Designing a nanobody against a FeoA-like protein

The target is a ferrous iron transporter FeoA-like domain-containing protein from Chloroflexota: MLKDVNSTENNGKTRLSEIKNGIQVRIASFEGEPDYRLKLNRYGLFQGDLVRVVRHAPFDGPVLLEVRGMEIALGRGIAANILVEVPACDLP

The starting binder is a nanobody (VHH) of 116 residues: QLQLVESGGGLVQAGGSMRLSCAASGSIINDIMGWHRQAPGKQRELVAAIGSGRTNYDDSVKGRFTISRDNTKNTVYLQMNSLKVEDTAVYYCARISKDPVSPVYWGQGTQVTVSS

Computed backbone of the complex, before any changes:
């Protein structure tokens, strides 16, 4: 079972853990454990929101996000389970 | 509510030495601790980090700066030797806990000014 009638495009989405420093992305979906999504919601991060990846901490450490004027450290395993989209420049 | 208080900054002549301290109000033994700096008109940049039994340094300070910590005092240090004018900045202590989702904790900063 290979050729799908309507293949869903996964190619426009990247995992948050793979986004380079300084890039702003839109949260597309949360695929990880619900407990972590709820904690992120408490920091004001929801599906559809724009966030900026500030940097990746050393020692294979967390991904640092800017959310509502604060930096949030997000473990790499959790970040790997968050799909994001790089906003296209849709301007004319 | 973890607090970080930096101290030890001030004015120093080029070639001199200075030690910064960052006192935490709670245990830091399992955390990634770091020193960042921000020069006027520049973005804040990582200078040194310590955690997971490892240290990391920006290339511009390697061999001159040493990060260390004293877990019994919950304090992180930055020993700065052979200081250069370009090391002039506000130095901030930062803490990242092992919690998979947590805010980054920042101190208020301490000014280091290196005169020629």
């Amino acid at each position: 079972m290979l050729k799908d009638v309507n293949s869903t495009e996964n190619n426009g989405k990247t995992r948050l853990s793979e986004i380079k420093n300084g890039i702003q992305v839109r949260i597309a979906s949360f695929e990880g454990e619900p407990d972590y999504r709820l904690k992120l919601n408490r920091y004001g991060l929801f599906q559809g929101d724009l966030v900026r990846v500030v940097r990746h901490a050393p020692f294979d450490g967390p991904v640092l996000l800017e959310v509502r004027g604060m930096e949030i450290a997000l473990g790499r395993g959790i970040a790997a389970n968050i799909l994001v989209e790089v906003p296209a420049c849709d301007l004319p | 509510q973890l607090q970080l208080v930096e101290s030890g900054g001030g004015l120093v002549q080029a070639g001199g030495s200075m030690r910064l301290s960052c006192a935490a109000s709670g245990s830091i033994i399992n955390d990634i601790m770091g020193w960042h700096r921000q020069a006027p008109g520049k973005q804040r940049e990582l200078v040194a980090a310590i955690g997971s039994g490892r240290t990391n340094y920006d290339d511009s300070v390697k061999g001159r700066f040493t990060i260390s910590r004293d877990n019994t005092k919950n304090t992180v240090y930055l020993q700065m030797n052979s200081l250069k004018v370009e090391d002039t900045a506000v130095y901030y202590c930062a803490r990242i806990s092992k919690d998979p989702v947590s805010p980054v904790y920042w101190g208020q900063g301490t000014q280091v000014t290196v005169s020629s």

The site has three parts. Target loop residues P58 and F59 meet the binder's CDR1, CDR2 and nearby framework. Target strand residues P62, L64, E71 and A73 lie along CDR3, while the target's helical Y36, K39, L40, Y43 and I78 surround binder P100 and V101.

Every structure here is a computed model, and every binding outcome is a prediction drawn from such models, with nothing measured. Numbering runs sequentially along each chain and follows no antibody scheme. Each design edits the best binder so far, called the template.

1. Binder N56, in CDR2, rests against target P58 and F59. What is the expected affinity change for N56K? An increase, so the edit enters the template. Lysine touches the same residues, and its longer hydrocarbon stem may cover their rings better, though the contacts alone do not explain the gain.

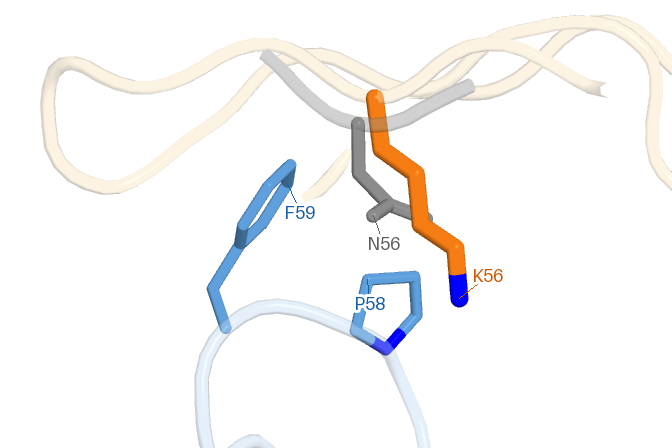
N56K beside target P58 and F59, with the old side chain gray, the new one orange and target residues blue. Only one of the repeated predictions is pictured each time, with dashes for its possible hydrogen bonds; the description keeps to bonds found in a majority of the models.

2. Binder G51, also in CDR2, only grazes target F59. Does G51Y favour or disfavour binding? It is predicted to disfavour binding, and glycine stays. Tyrosine does lie against F59, and binder V104 gains contact with target I72. The rigid ring may fit awkwardly, so added contact need not mean a better interface.

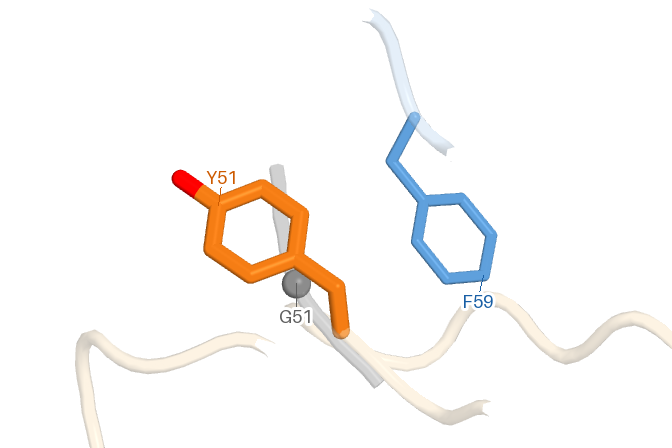
G51Y beside target F59.

3. Binder R54 leans on target F59, and binder S102 shares a backbone hydrogen bond with target A73. Were the binder to carry R54K and S102Y, how would it fare? Likely far worse than the template. The model finds no dependable placement for it. Tyrosine may crowd the paired backbones, but either edit could be responsible.

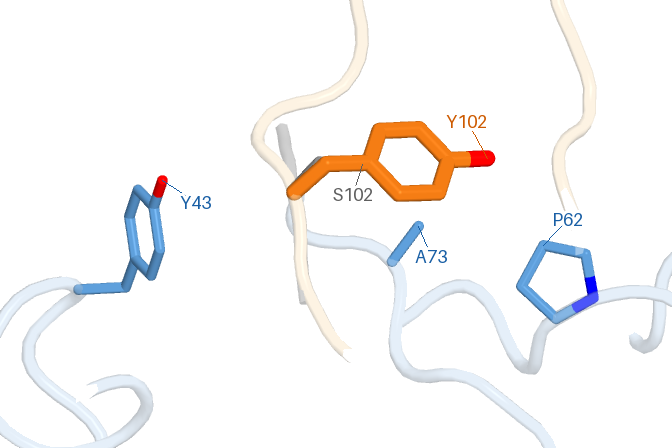
S102Y with target Y43, P62 and A73.

4. Binder P100 touches target Y36 and I78 and hydrogen-bonds to the backbone of G75, while binder P103 meets target Y43. How is affinity expected to change with P100S and P103E? It drops sharply, and the bound arrangement becomes uncertain. Proline restricts backbone motion, so losing both may loosen CDR3 as well as remove nonpolar surface.

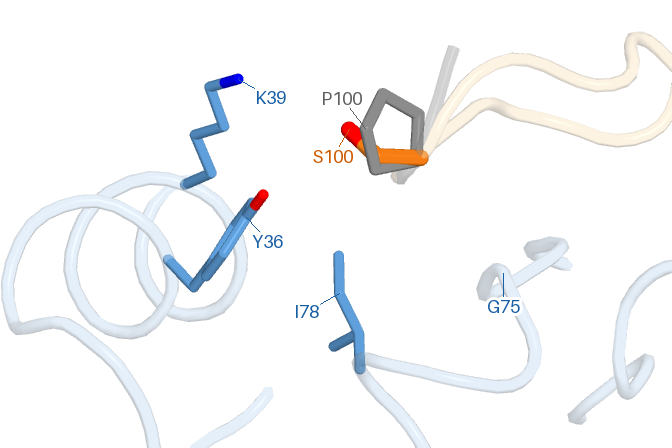
P100S with target Y36, K39, G75 and I78.

5. Binder V104 lies against target L64 and E71, with a backbone hydrogen bond to the latter. Does V104D help or hinder binding? It is predicted to hinder binding severely, and no reliable complex emerges. Aspartate probably suffers from bringing a negative charge next to both a nonpolar leucine and an acidic glutamate.

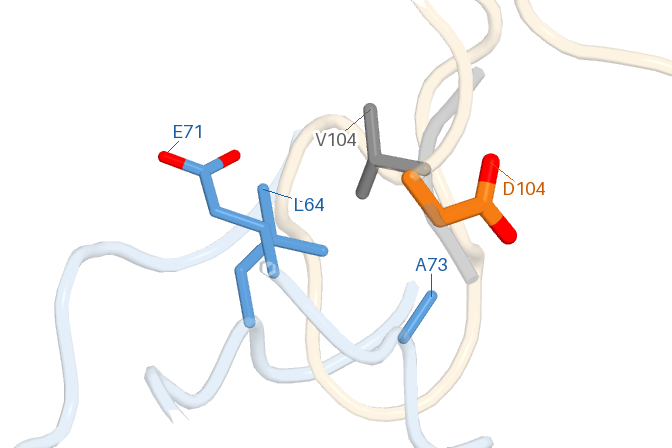
V104D laid onto the template's pose, with target L64, E71 and A73.

6. Binder G51 sits at the edge of target F59, and binder V104 covers target L64 and E71. How would a design with G51M and V104H compare with the template? Likely much worse, with no settled position on the target. Histidine may be too bulky or polar to replace a valine suited to strand pairing, though methionine's share is unknown.

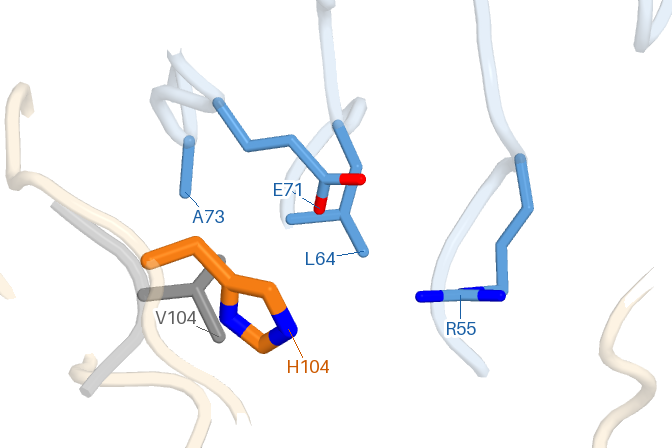
V104H with target R55, L64, E71 and A73.

7. Binder I32 contacts target F59, binder S52 has no steady partner, and binder S102 pairs with the backbone of target A73. What affinity change is expected from I32G, S52Y and S102I? A large decrease. The model cannot place this design with confidence. Stripping the isoleucine from beside F59 is one plausible cost, but the three effects cannot be separated.

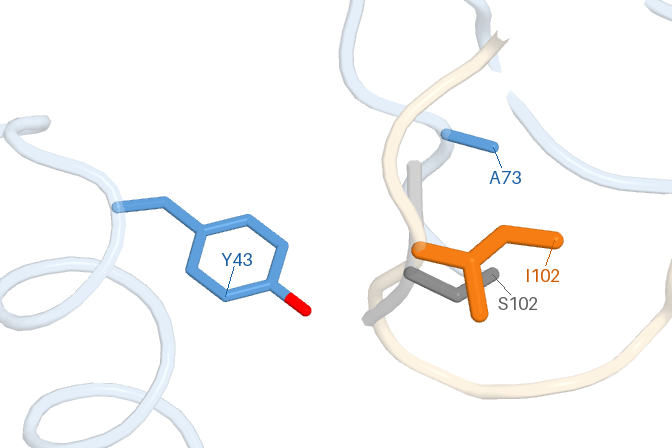
S102I with target Y43 and A73.

8. Binder G51 scarcely reaches target F59, and binder K98, in CDR3, makes no lasting target contact. Do G51L and K98L favour or disfavour binding? They favour it in the prediction, and both join the template. L51 now rests on target F59 and L98 on target P62. Each plausibly buries more nonpolar surface, and leucine may fit beside F59 more easily than tyrosine, but the credit belongs to the pair.

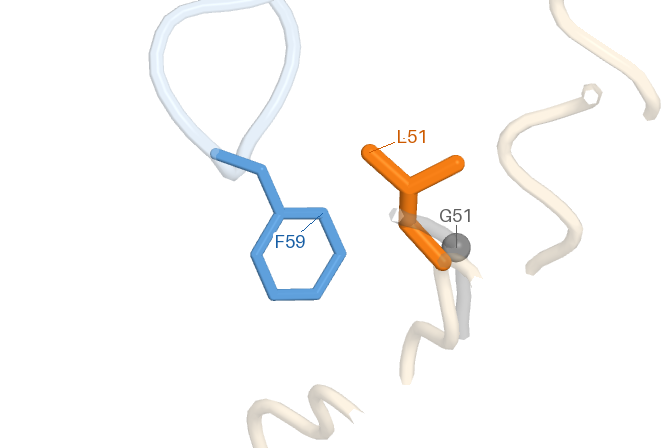
G51L beside target F59.

9. Binder L51 touches target F59, binder P100 meets target Y36, G75 and I78, and binder V101 nestles among target Y36, K39, L40, Y43 and L74. With L51D, P100V and V101I, how would the binder fare? Likely worse than the template. Those contacts all persist, and the backbone of I101 adds a hydrogen bond to target K39. A charge against F59, or the loss of proline's stiffness, may outweigh that addition.

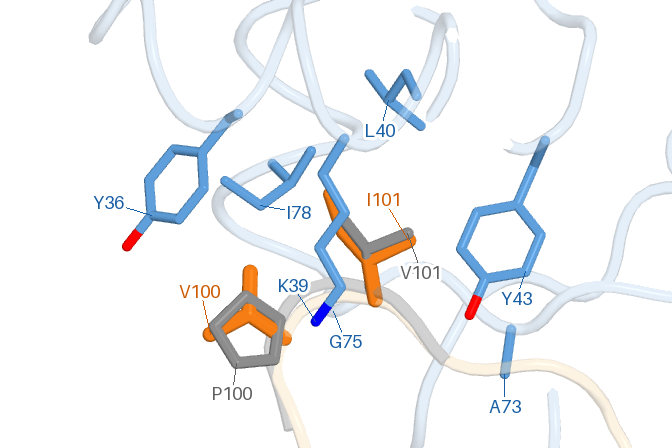
V101I and P100V with target Y36, K39, L40, Y43, G75 and I78.

10. Binder R54 lies along target F59, while binder S102 bonds to the backbone of target A73. What should R54K and S102H do to predicted affinity? Lower it greatly. K54 still touches F59 and H102 keeps the backbone bond, so the contacts leave the loss unexplained. Both designs that combine R54K with a larger residue at 102 do badly, without showing which position matters.

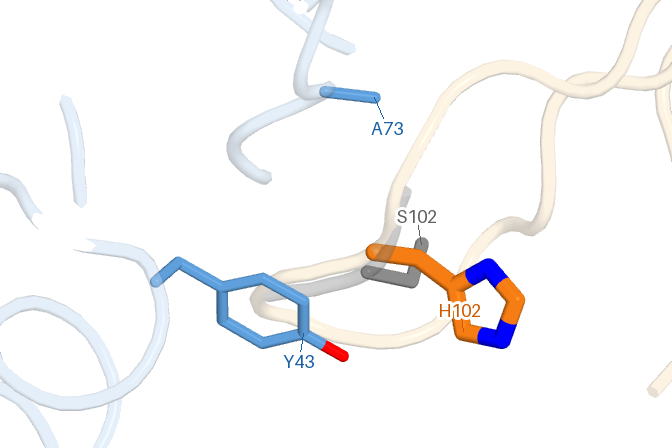
S102H with target Y43 and A73.

11. In the present template, binder P100 still meets target Y36, G75 and I78, while binder P103 only brushes target Y43, E71 and I72. Do P100S and P103E help or hinder binding here? Again they are predicted to hinder it strongly. S100 retains G75 and I78 but loses Y36, and E103 makes only glancing contacts. The added leucines apparently cannot make up for replacing both prolines.

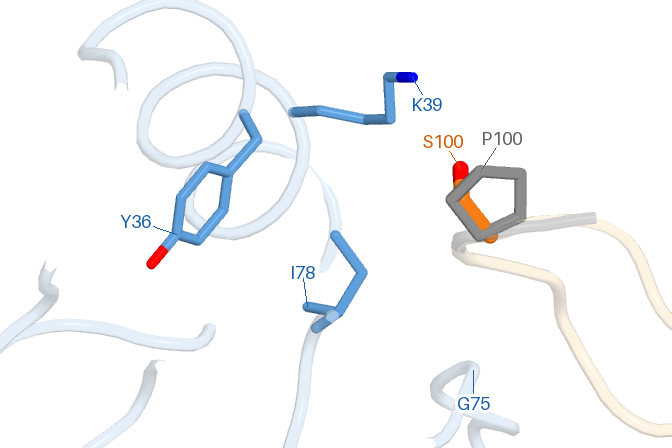
P100S with target Y36, K39, G75 and I78.

12. Binder S102 and V104 form backbone hydrogen bonds with target A73 and E71, respectively. How would a binder carrying S102K and V104S fare? Likely far below the template, with no trustworthy bound structure. Both new residues could in principle make the same bonds, which suggests that side-chain size and character help hold this stretch in place.

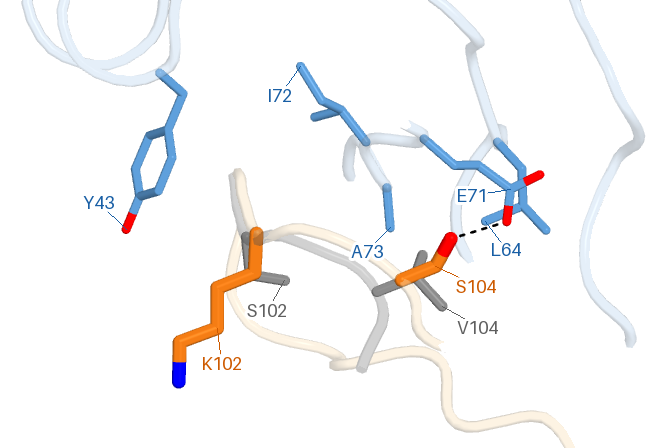
V104S and S102K with target Y43, L64, E71, I72 and A73.

13. Binder I50 skims target F59, binder V101 sits against the target's helical patch, and binder S102 pairs with target A73. What is the expected affinity change for I50K, V101E and S102V? A steep decrease, and the model settles on no clear complex. Burying glutamate among target Y36, L40 and Y43 is probably costly even with K39 nearby, although the other edits may contribute.

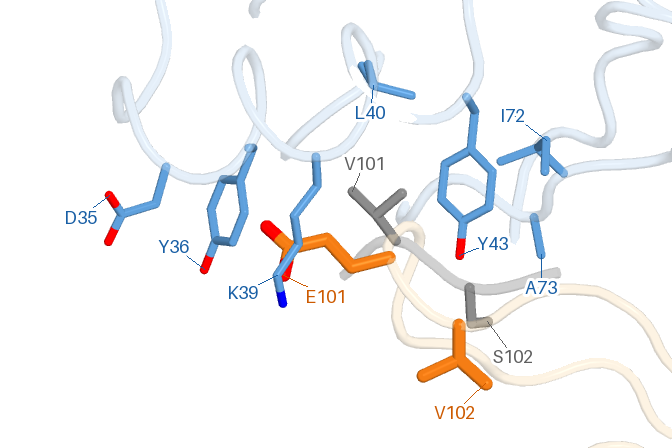
V101E and S102V laid onto the template's pose, with target Y36, K39, L40, Y43 and A73.

14. Binder P103 has only faint contact with target Y43, E71 and I72. Does P103D favour or disfavour binding? It strongly disfavours predicted binding. Aspartate presses against Y43, but binder L98 loses target P62, and binder V104 loses its backbone bond to target E71. These effects of a single edit suggest that proline shapes the loop for its neighbours, though repulsion from E71 may also matter.

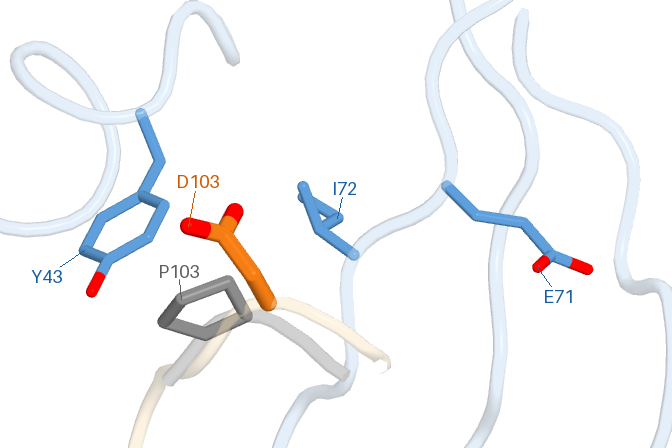
P103D with target Y43, E71 and I72.

15. Binder L51 covers target F59, binder I96 contacts target A57, P62 and L64, and binder P100 meets target Y36, G75 and I78. How would a design with L51G, I96V and P100S fare? Likely worse than the template. G51 hardly reaches F59, V96 loses A57, and S100 loses I78 while gaining a hydrogen bond to target K39. All three edits trim nonpolar surface, a plausible shared cause.

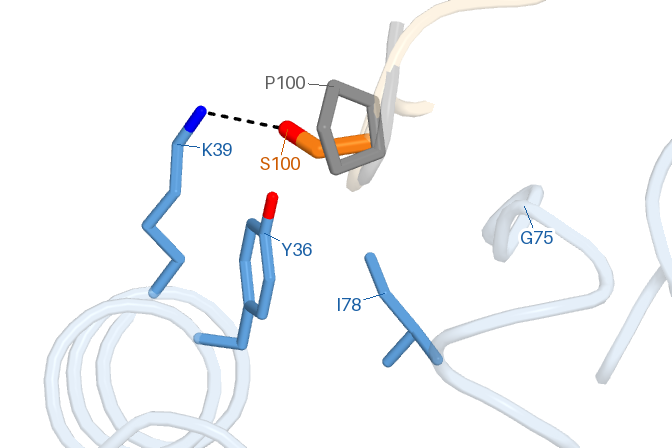
P100S with target Y36, K39, G75 and I78.

16. Binder L51 rests on target F59, and binder D99 just reaches target G75. What affinity change is expected from L51G and D99E? A decrease. Glutamate remains as marginal as aspartate, while glycine gives up most of the F59 contact. This points to a useful role for L51, although D99E is not tested alone.

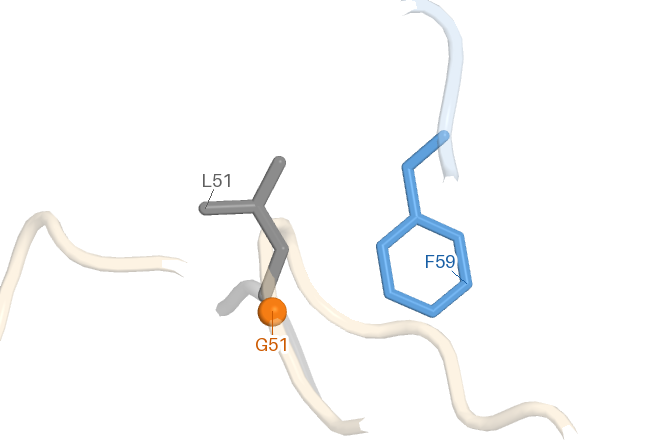
L51G beside target F59.

17. Binder K56 touches target F59, binder S97 grazes target P62, and binder V101 occupies the target's helical patch. Do K56R, S97D and V101T help or hinder binding? They are predicted to hinder it greatly, leaving the binder's placement in doubt. Threonine resembles valine in shape but brings a hydroxyl into largely nonpolar surroundings. That may be the cost, as may either accompanying edit.

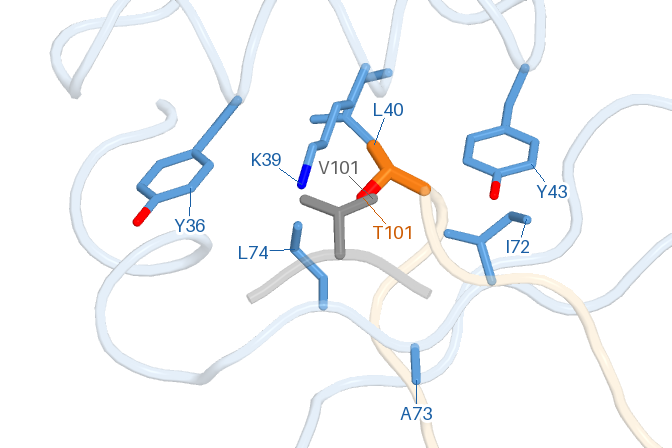
V101T laid onto the template's pose, with target Y36, K39, L40, Y43 and L74.

18. Binder I28 and S52 have no steady target contacts, while binder V101 meets target Y36, K39, L40, Y43 and L74. Were the binder to carry I28V, S52G and V101I, how would it fare? Likely better than the template, and all three edits are kept. V28 and G52 still lack steady partners, while I101 keeps the helical contacts and trades target L74 for I78. Its extra carbon may fill the patch better, but V101I also appears in the poorer design 9, and the other edits could act through loop shape.

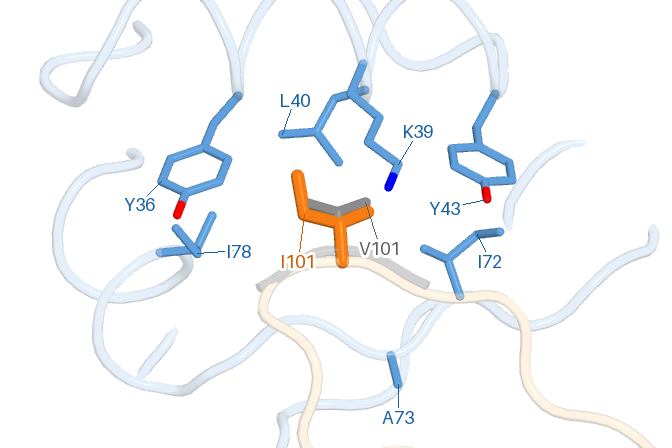
V101I with target Y36, K39, L40, Y43 and I78.

19. Binder S97 lightly brushes target P62. What is the expected affinity change for S97G? None to speak of, so the template keeps serine. Glycine makes only faint contact with target P62 and A73, suggesting that the serine side chain contributes little.

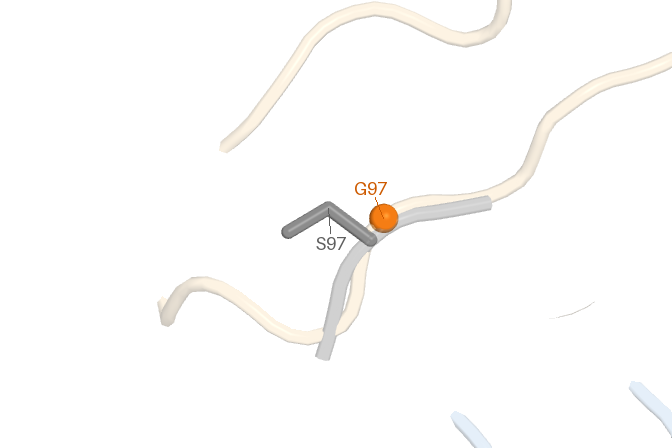
S97G, with no target residue near enough to be drawn.

The best binder overall is design 18, which carries I28V, G51L, S52G, N56K, K98L and V101I. Its interface is modelled with confidence, and it is predicted to bind far better than the starting nanobody.

Its sequence is: QLQLVESGGGLVQAGGSMRLSCAASGSVINDIMGWHRQAPGKQRELVAAILGGRTKYDDSVKGRFTISRDNTKNTVYLQMNSLKVEDTAVYYCARISLDPISPVYWGQGTQVTVSS

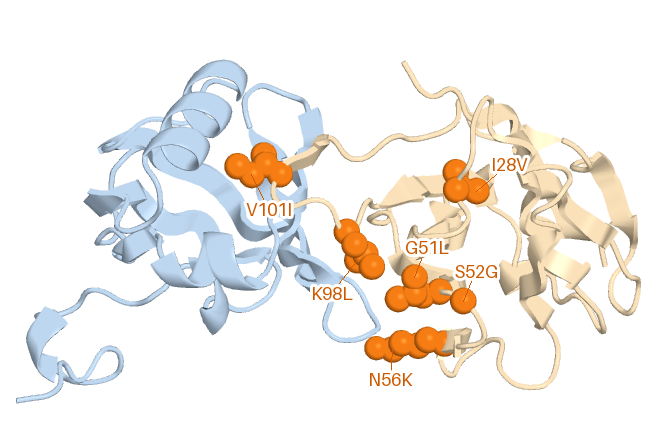
The final complex, with the target pale blue, the binder pale orange and side chains that differ from the start as orange spheres.

Around target P58 and F59, the predictions favour a nonpolar cradle, supplied by binder I32, A49 and L51 together with the long side chains of R54 and K56. Lysine outperforms asparagine at 56. At 51, leucine features in the best designs, whereas tyrosine does worse than glycine.

Against the target's helices, they favour proline at binder position 100 and a branched hydrophobic residue at 101, isoleucine in the best design. Along the target's strands, they favour nonpolar binder I96 and L98 over target P62, then a small serine at 102, proline at 103 and valine at 104. This CDR3 makes backbone hydrogen bonds to target G75, A73 and E71, and binder W106 adds a hydrogen bond to E71 in the final model.

The clearest thing to avoid is aspartate at binder position 103 or 104, since each alone causes a large predicted loss. Replacing P100, putting a polar residue at 101 or enlarging 102 also looks unfavourable, though that evidence comes only from combined edits.